Binder swaps against a MaoC family dehydratase

The target is a MaoC family dehydratase: MFEAKEQVGANPDGVTTPAASGSHAETGGFYLDDLWVGQRFRSGSVTIDAAGIKAFAAAYDPQPFHLDDAAARGTLFGGLSASGWHTAALTMRLIVDGGLPIAGGVIGASGELAWPRPTRPGDVLTVDTEVLSITPSRSRPERGTATMRSETRNQNGEPVQIFTMNLIIPRRPVPAA

The starting binder: DEIRAELLALAEANSPRSVGPEIVRKFRERPGASPPMLTTDAGNRVELELAIDYRGRRRYFRLVVTPDGPTLEELER

The two are predicted to dock like this:
């Protein structure tokens, strides 16, 4: 015995949408219908320091050039640098904190990462995202995918990470028939 | 002017984190407007760059919303 779901009456807030699953759920946000190719988003910033670099590396990527400046000087890095995975984590934090305000949250199906430049102690990171393509789903009319290119840049405007994401994005809900 | 008043009213009715989604929702209903060309969201400060066609001219705006309230600047473009 299964019953069809119904939308809440005249109050179309996010009643049926789960909120607060460990992130700041924003009612609204950008649905697929609100996006277009070339649209851009910019995050706030975060400063990374040597202590933070070493702490992340100790936990997740304990290579000498992420732990010790002297050890790093003899490598391709030429000095202490953040793990690329640390830069990626900070990028996601900036994205979640408002840098990419997608309705329902940023849900990735796939992606590619590049690190064209090391992240250094003292860097101030900002994420710029551009919509590259939008593909409505033919089989799932309530959603689609979008390809986003997020560049994480230091204080000199130089990219330290390029993240090309394929996101699953809902369409704006249609009132029940 | 009418556009400036409308943008400021929407921003005054919303917190910084909610103004972007509300602008997007309202602009879908407004002829000659599109969703923001650039959204900068730093938590308690949101900045939107917008374009609106009005009386045969495309006008550009920067709307900034903080807890202290909105500010609106027309851009030369």
């Amino acid at each position: 015995m299964f019953e069809a779901k119904e939308q809440v009456g005249a109050n179309p807030d996010g009643v049926t949408t789960p909120a607060a699953s460990g992130s700041h759920a924003e009612t609204g946000g950008f649905y697929l219908d609100d996006l277009w190719v070339g649209q851009r988003f910019r995050s706030g910033s975060v400063t990374i320091d040597a202590a933070g670099i070493k702490a992340f590396a100790a936990a997740y990527d304990p290579q000498p050039f992420h732990l010790d400046d002297a050890a790093a000087r003899g490598t391709l890095f030429g000095g202490l640098s953040a793990s690329g995975w640390h830069t990626a984590a900070l990028t996601m934090r900036l994205i979640v904190d408002g840098g990419l305000p997608i309705a329902g949250g940023v849900i990735g199906a796939s992606g590619e990462l590049a690190w064209p430049r090391p992240t250094r102690p003292g860097d101030v990171l900002t994420v710029d995202t551009e919509v590259l393509s939008i593909t409505p789903s033919r089989s799932r009319p309530e959603r689609g995918t979008a390809t986003m290119r997020s560049e994480t840049r230091n204080q000199n405007g130089e990219p330290v990470q390029i993240f090309t994401m394929n996101l699953i994005i809902p369409r704006r809900p249609v009132p029940a028939a | 002017d009418e556009i400036r008043a409308e943008l400021l009213a929407l921003a005054e009715a919303n917190s910084p984190r909610s103004v972007g989604p509300e602008i997007v929702r309202k602009f879908r209903e407004r002829p000659g407007a599109s969703p923001p060309m650039l959204t900068t969201d730093a938590g308690n400060r949101v900045e939107l760059e917008l374009a609106i066609d009005y009386r045969g001219r495309r006008r550009y705006f920067r709307l900034v919303v903080t807890p202290d309230g909105p500010t609106l600047e027309e851009l030369e473009r």

Every structure and effect described here is a computed prediction, not a measurement.

What does Ala42→Thr in the binder do to predicted affinity? It raises it. Ala42, on the binder's first strand, only grazes target Gly44, and Thr42 only grazes target Asp97. The binder shifts, however, and its Arg25 gains a salt bridge with target Asp34, so the benefit may be indirect. This variant becomes the current lead.

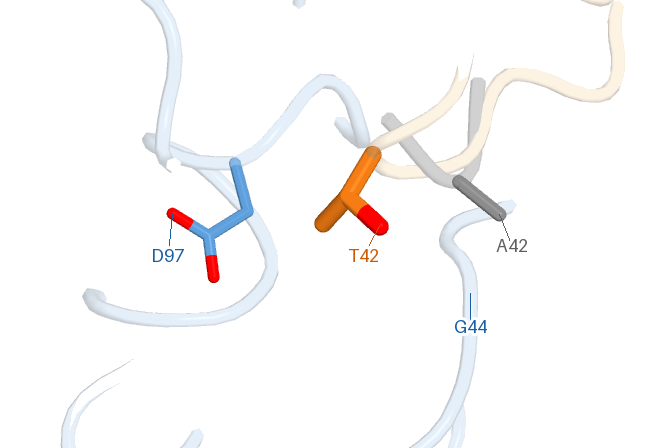
Ala42→Thr with target Gly44 and Asp97, showing the old side chain in gray, the new in orange and target residues in blue. In every panel, a dashed line is a polar contact in that particular model; the text follows the consensus of the predictions, so the two can differ.

Does the Pro21→Thr + Pro35→Tyr variant gain or lose affinity? It loses a great deal of predicted affinity. Pro21, in the binder's second helix, rests against target Phe30 and Asp34, while the loop residue Pro35 meets target Trp36, Gly38 and Gln39. The variant cannot be placed reliably, and neither swap can be blamed alone.

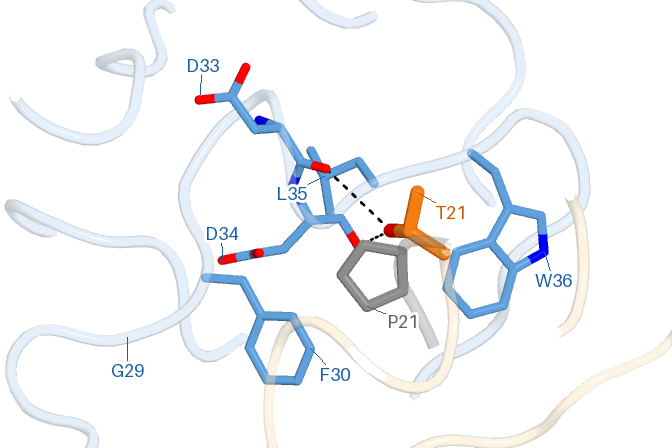
Pro21→Thr with target Gly29, Phe30, Asp34 and Trp36.

If we make Pro36→Ile + Asp41→Arg, do we lose affinity? No, we are predicted to gain it. Pro36 touches target Trp36 and pairs with the Arg40 backbone; in the shifted complex, Ile36 lies against target Phe30 and hydrogen-bonds to Trp36 through its backbone. Asp41 only brushes the target, whereas Arg41 pairs backbones with target Arg42 and Gly44 and contacts Gly98. Removing a negative charge near target Asp97 may help, though neither swap is isolated. Both join the current lead.

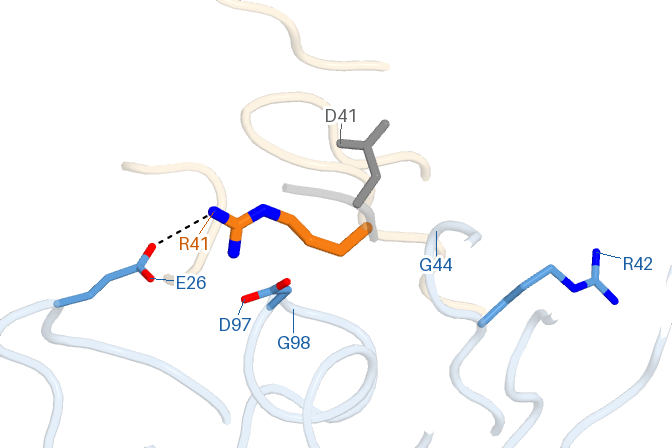
Asp41→Arg with target Glu26, Arg42, Gly44, Asp97 and Gly98.

How does Ile36→Lys look for binding? Poor: predicted binding deteriorates sharply. Lys36 gives up isoleucine's contact with target Phe30 and its hydrogen bond to Trp36, which it now scarcely reaches. Binder Met37 also unpairs from target Arg40. This aromatic patch probably suits a hydrophobic side chain better than a charged one, and Ile36 stays.

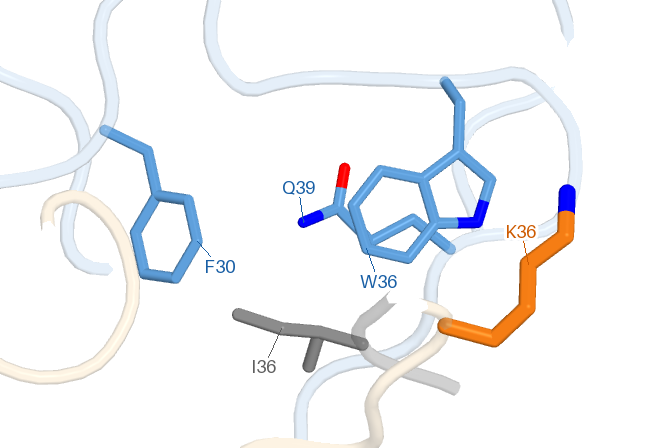
Ile36→Lys with target Phe30, Trp36 and Gln39.

What does Ser18→Asn + Met37→Ile do to affinity? It raises it, by prediction. In the helix, Ser18 skims the target loop from Thr27 to Gly29, while the longer Asn18 hydrogen-bonds to the backbone of Thr27 and Gly29. On the strand, Ile37 keeps methionine's backbone pairing with target Arg40 but not its Trp36 contact. The amide's bonds are a plausible source of the gain, but this trial cannot separate the swaps. Both enter the current lead.

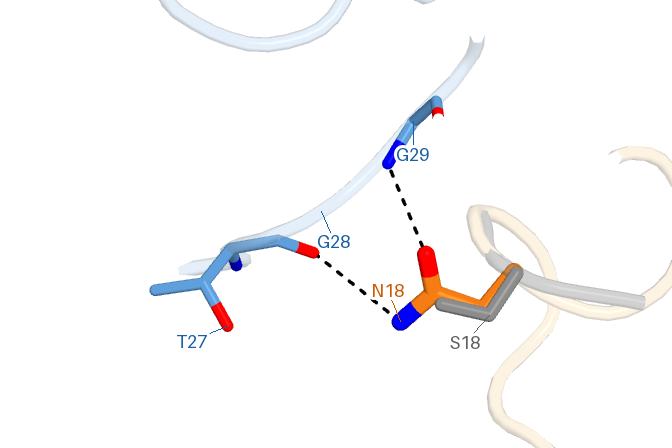
Ser18→Asn with target Thr27, Gly28 and Gly29.

Does the Pro21→Leu variant gain or lose affinity? Predicted affinity drops steeply. In the current lead, Pro21 nestles against target Gly29 and Phe30; with leucine, no dependable binding arrangement emerges. The larger side chain may not fit so close to the target's backbone.

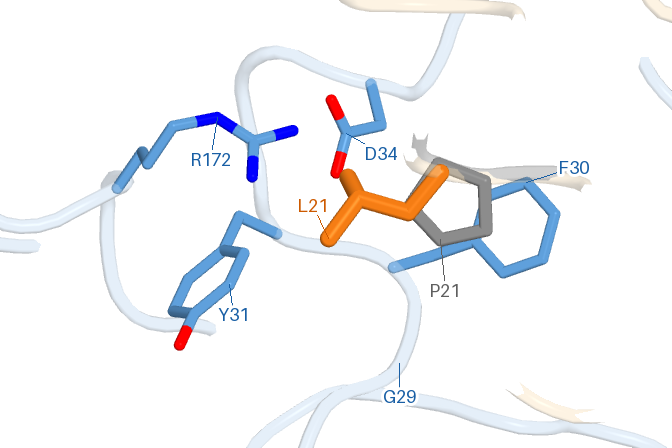
Pro21→Leu, overlaid on the current lead's pose, with target Gly29, Phe30 and Asp34.

If we make Ser34→Leu, do we lose affinity? Yes, computed affinity falls a long way. Ser34, in the binder's loop, sits against target Trp36 and hydrogen-bonds to Gln39. Leu34 finds no lasting contact, and binder Ile36 loses its bond to target Trp36. A small polar side chain seems to help seat this loop.

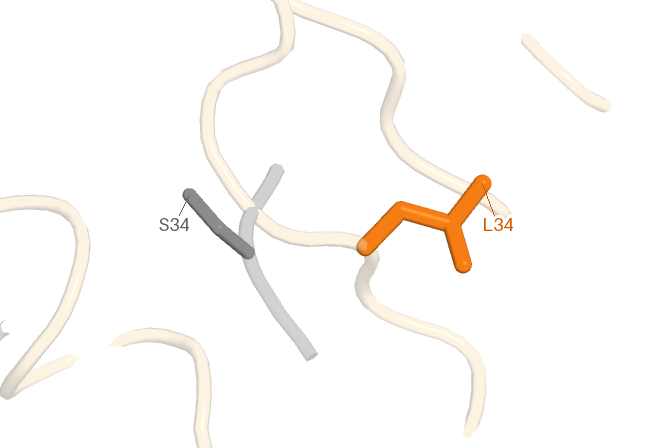
Ser34→Leu, with the old binder overlaid on the new pose and no target residue near enough to draw.

How does Leu38→Val look for binding? Poor, with much weaker binding predicted. From the binder's strand, Leu38 spans target Arg40, Phe41 and Arg42, but Val38 reaches only Arg42. The binder shifts, and its Ile36 leaves target Phe30. Valine is also hydrophobic, so the likely problem is its shorter reach.

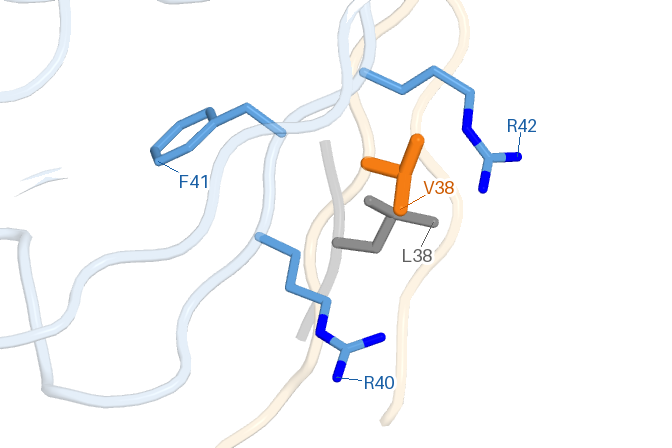
Leu38→Val with target Arg40, Phe41 and Arg42.

What does Arg17→Leu + Thr40→Val do to affinity? It greatly reduces predicted affinity. Arg17, in the helix, lies along target Glu26, Gly28, Gly29 and Pro101 and hydrogen-bonds to the backbone of Gly28 and Ile102. Binder Thr40 leans on target Arg42. The variant has no trustworthy placement. Leucine's side chain cannot supply arginine's hydrogen bonds, which may explain the loss, although Val40 could contribute.

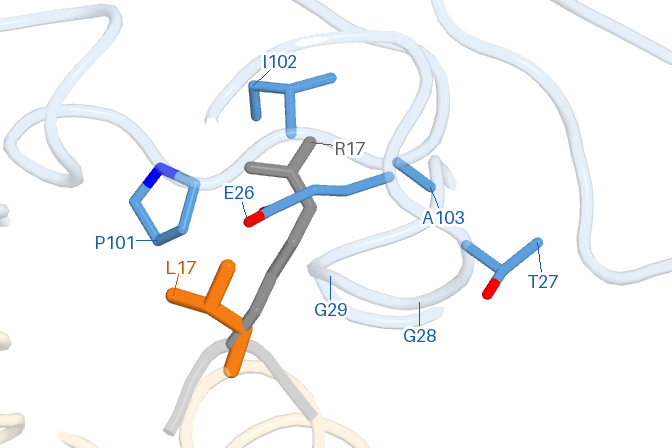
Arg17→Leu with target Glu26, Gly28, Gly29, Pro101 and Ile102.

Does the Ile37→Val + Arg41→Lys variant gain or lose affinity? It is predicted to lose heavily. Val37 drops the backbone pairing with target Arg40. Lys41 still pairs with target Arg42 and Gly44 and adds a bond to the Asp97 backbone, but lacks the salt bridge to target Glu26 that Arg41 makes in the current lead. Either loss could matter, conservative as both swaps are.

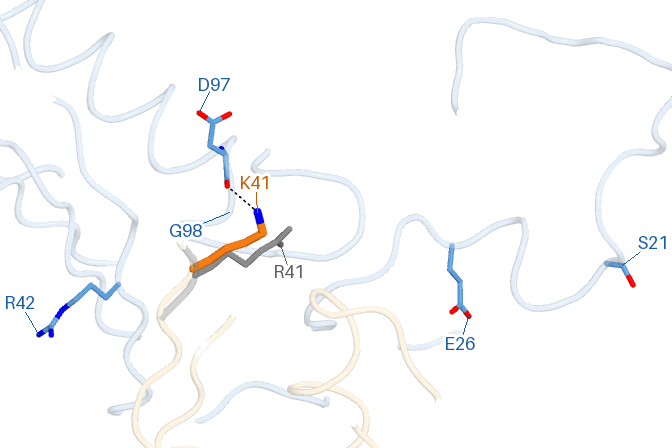
Arg41→Lys with target Glu26, Arg42, Asp97 and Gly98.

If we make Arg25→Glu, do we lose affinity? Yes, modelled affinity falls sharply. The helix residue Arg25 lies against target Arg172, positive beside positive, and Glu25 turns this into a salt bridge. That local change does not explain the result. Elsewhere, binder Ser34 and Ile37 lose their bonds to target Gln39 and Arg40, which may outweigh the new attraction.

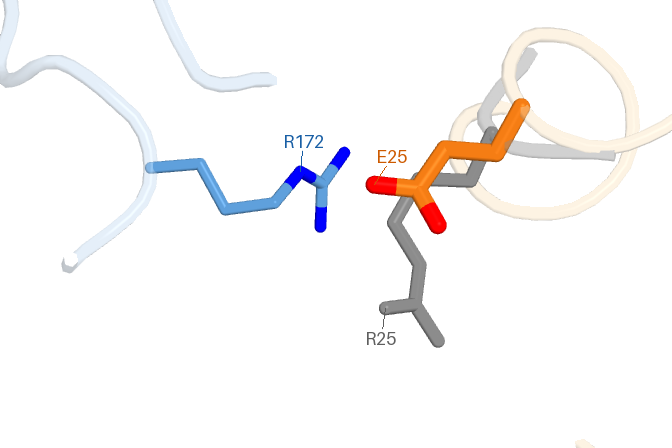
Arg25→Glu with target Arg172.

How does Pro21→Asp + Arg25→Trp look for binding? Poor: it is expected to bind far more weakly. The swaps put a charge where proline meets target Gly29 and Phe30, and a bulky ring where arginine meets target Arg172. The resulting complex is too uncertain to read contacts from, and either swap could be responsible.

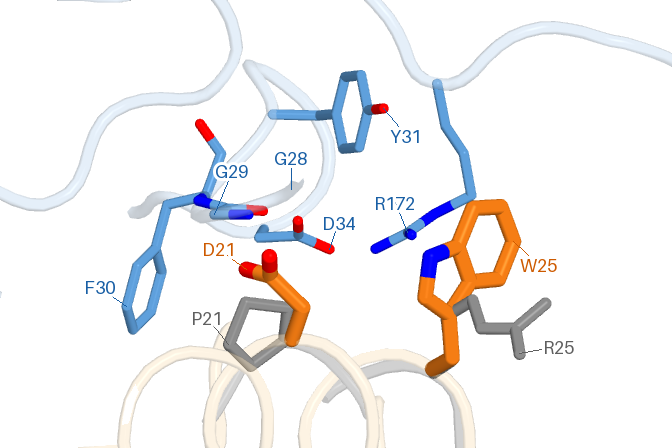
Pro21→Asp + Arg25→Trp, overlaid on the current lead's pose, with target Gly29, Phe30 and Arg172.

What does Arg17→Ala + Val24→Tyr do to affinity? It cuts predicted affinity severely, leaving no reliable placement. Alanine lacks the reach and donor groups that let Arg17 bond to target Gly28 and Ile102, while tyrosine adds bulk where Val24 meets target Asp34. Both trials that replace Arg17 fare badly, suggesting that it matters, but each includes another swap.

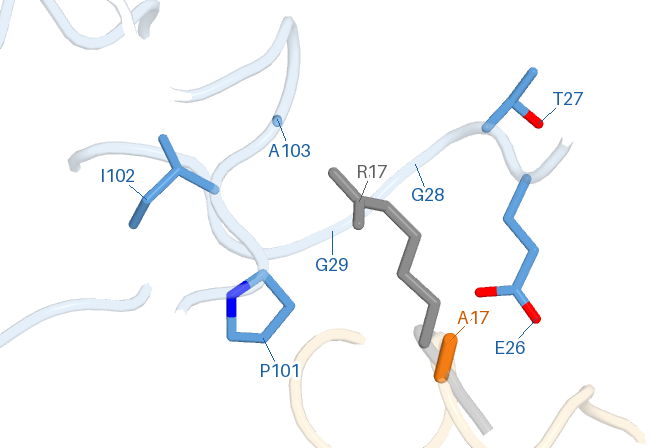
Arg17→Ala, overlaid on the current lead's pose, with target Glu26, Gly28, Pro101 and Ile102.

Does the Pro21→Ala variant gain or lose affinity? It loses predicted affinity, though less than the leucine variant. Ala21 touches target Asp34 in place of Gly29 and Phe30. Binder Arg17 also leaves target Gly29, and binder Asn18 loses its bond to target Thr27. A small residue apparently fits here without reproducing the packing of the proline ring.

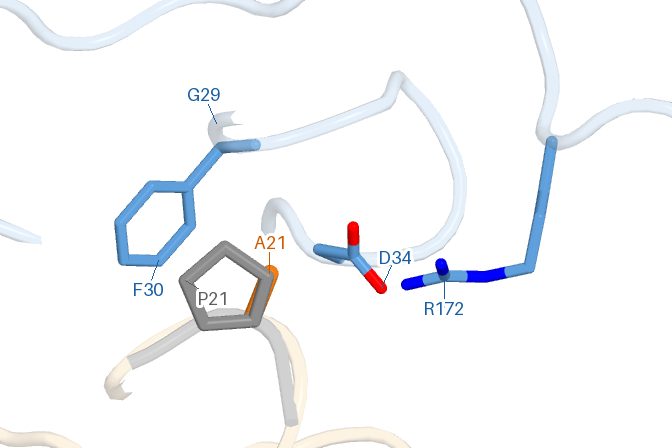
Pro21→Ala with target Gly29, Phe30, Asp34 and Arg172.

If we make Pro21→Val, do we lose affinity? Yes, by a wide predicted margin. Where proline fits against target Gly29 and Phe30, valine leaves the binder's position uncertain. The two are similar in size, so the ring's shape or its constraint on the backbone probably counts too.

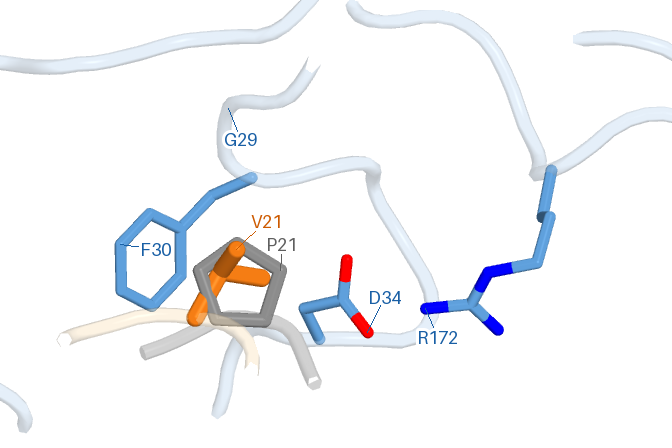
Pro21→Val with target Gly29, Phe30, Asp34 and Arg172.

How does Asn18→Glu + Ile36→Lys look for binding? Unfavorable: predicted binding weakens. Glu18 bonds to the backbone of target Gly28 instead of Thr27 and Gly29, and Lys36 rests on target Trp36 instead of Phe30. As the binder shifts, its Ile37 takes over the contact with target Phe30. That may be why the loss is milder than with Ile36→Lys alone, although that trial starts from an earlier lead.

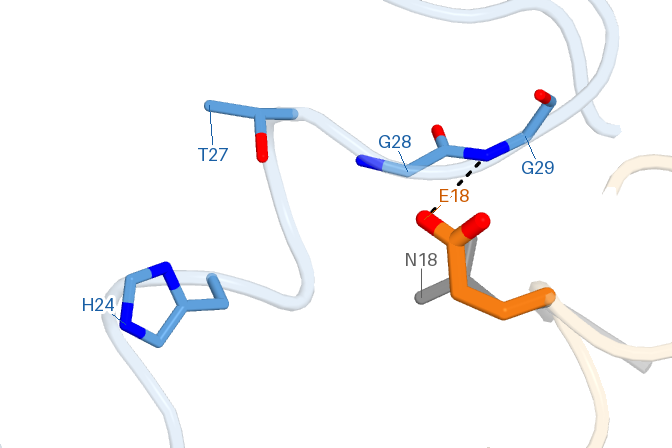
Asn18→Glu with target His24, Thr27, Gly28 and Gly29.

What does Arg25→Gln + Thr40→Tyr do to affinity? It lowers computed affinity greatly. Gln25 stays against target Arg172 without the like charge, and Tyr40 lies on target Ser43 and Gly44 rather than Arg42. The binder moves, losing contacts from its Arg17, Ser34 and Ile36 to target Pro101, Gln39 and Phe30, respectively. The large ring may displace it, but the swaps are not tested separately.

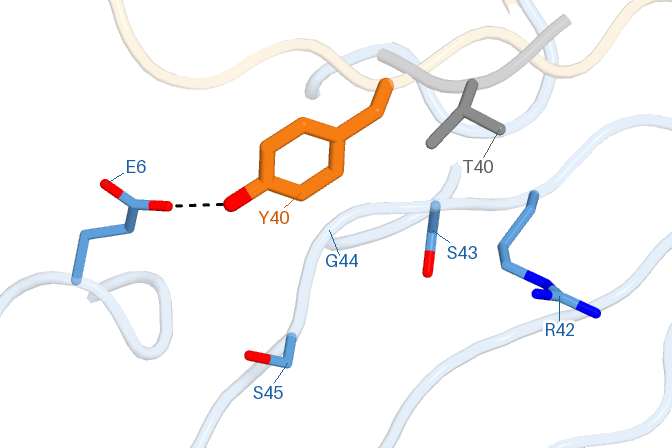
Thr40→Tyr with target Arg42, Ser43 and Gly44.

Does the Arg28→Asn + Thr40→Trp variant gain or lose affinity? A large loss is predicted. The loop residue Arg28 bonds to the backbone of target Asp33, whereas the shorter Asn28 holds no stable contact. Trp40 exchanges threonine's packing against target Arg42 for Phe30, Phe41 and Pro101, and bonds to the backbone of Arg40, Arg42 and Gly98. Yet the binder shifts, and its Asn18 and Ser34 lose bonds to target Thr27 and Gln39. The new contacts seemingly cannot repay what the pair disrupts.

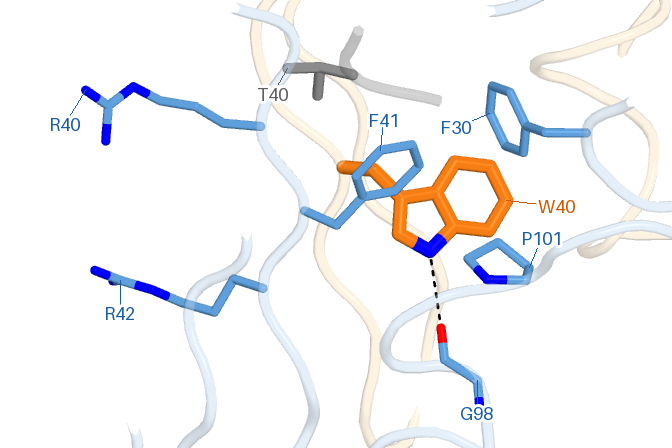
Thr40→Trp with target Phe30, Arg40, Phe41, Arg42, Gly98 and Pro101.

The best design overall carries Ser18→Asn + Pro36→Ile + Met37→Ile + Asp41→Arg + Ala42→Thr. Its interface is modelled with confidence, and it is predicted to bind far better than the start. Its sequence is: DEIRAELLALAEANSPRNVGPEIVRKFRERPGASPIILTTRTGNRVELELAIDYRGRRRYFRLVVTPDGPTLEELER

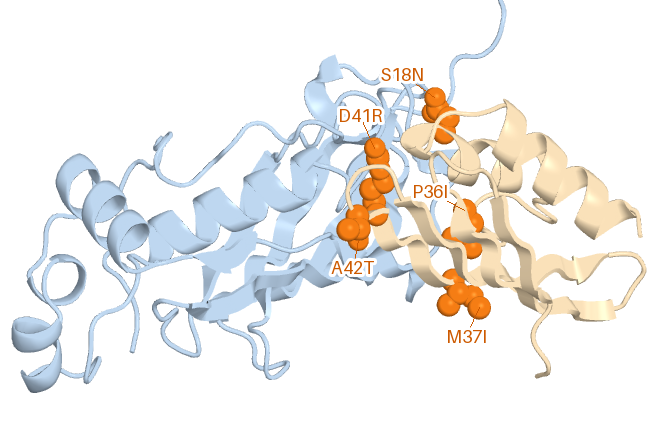
The whole final complex, with the target pale blue, the binder pale orange and side chains that differ from the start as orange spheres.

Against this target, the predictions favor a binder strand whose backbone, at Ile37, Thr39 and Arg41, pairs with target Arg40, Arg42 and Gly44. That strand does best with a hydrophobic side chain of leucine's reach at 38, a modest one such as threonine at 40, and arginine at 41 to meet target Glu26. In the preceding loop, they favor a small polar residue at 34 for target Gln39 and Trp36, and a hydrophobic one at 36 for target Phe30. On the helix, they favor proline at 21 and the hydrogen-bond donors Arg17 and Asn18 facing the backbone of the target's loops. The preferences at binder positions 17, 18, 37, 40 and 41 rest on paired swaps and are less certain.

The predictions argue against replacing binder Pro21, shortening Leu38, or placing leucine at 34 or lysine at 36, and more tentatively against removing Arg17 or putting an aromatic ring at 40. They also caution against judging a swap by one attractive contact: glutamate at 25 gains a salt bridge yet fares far worse, as bonds along the binder's loop and strand give way.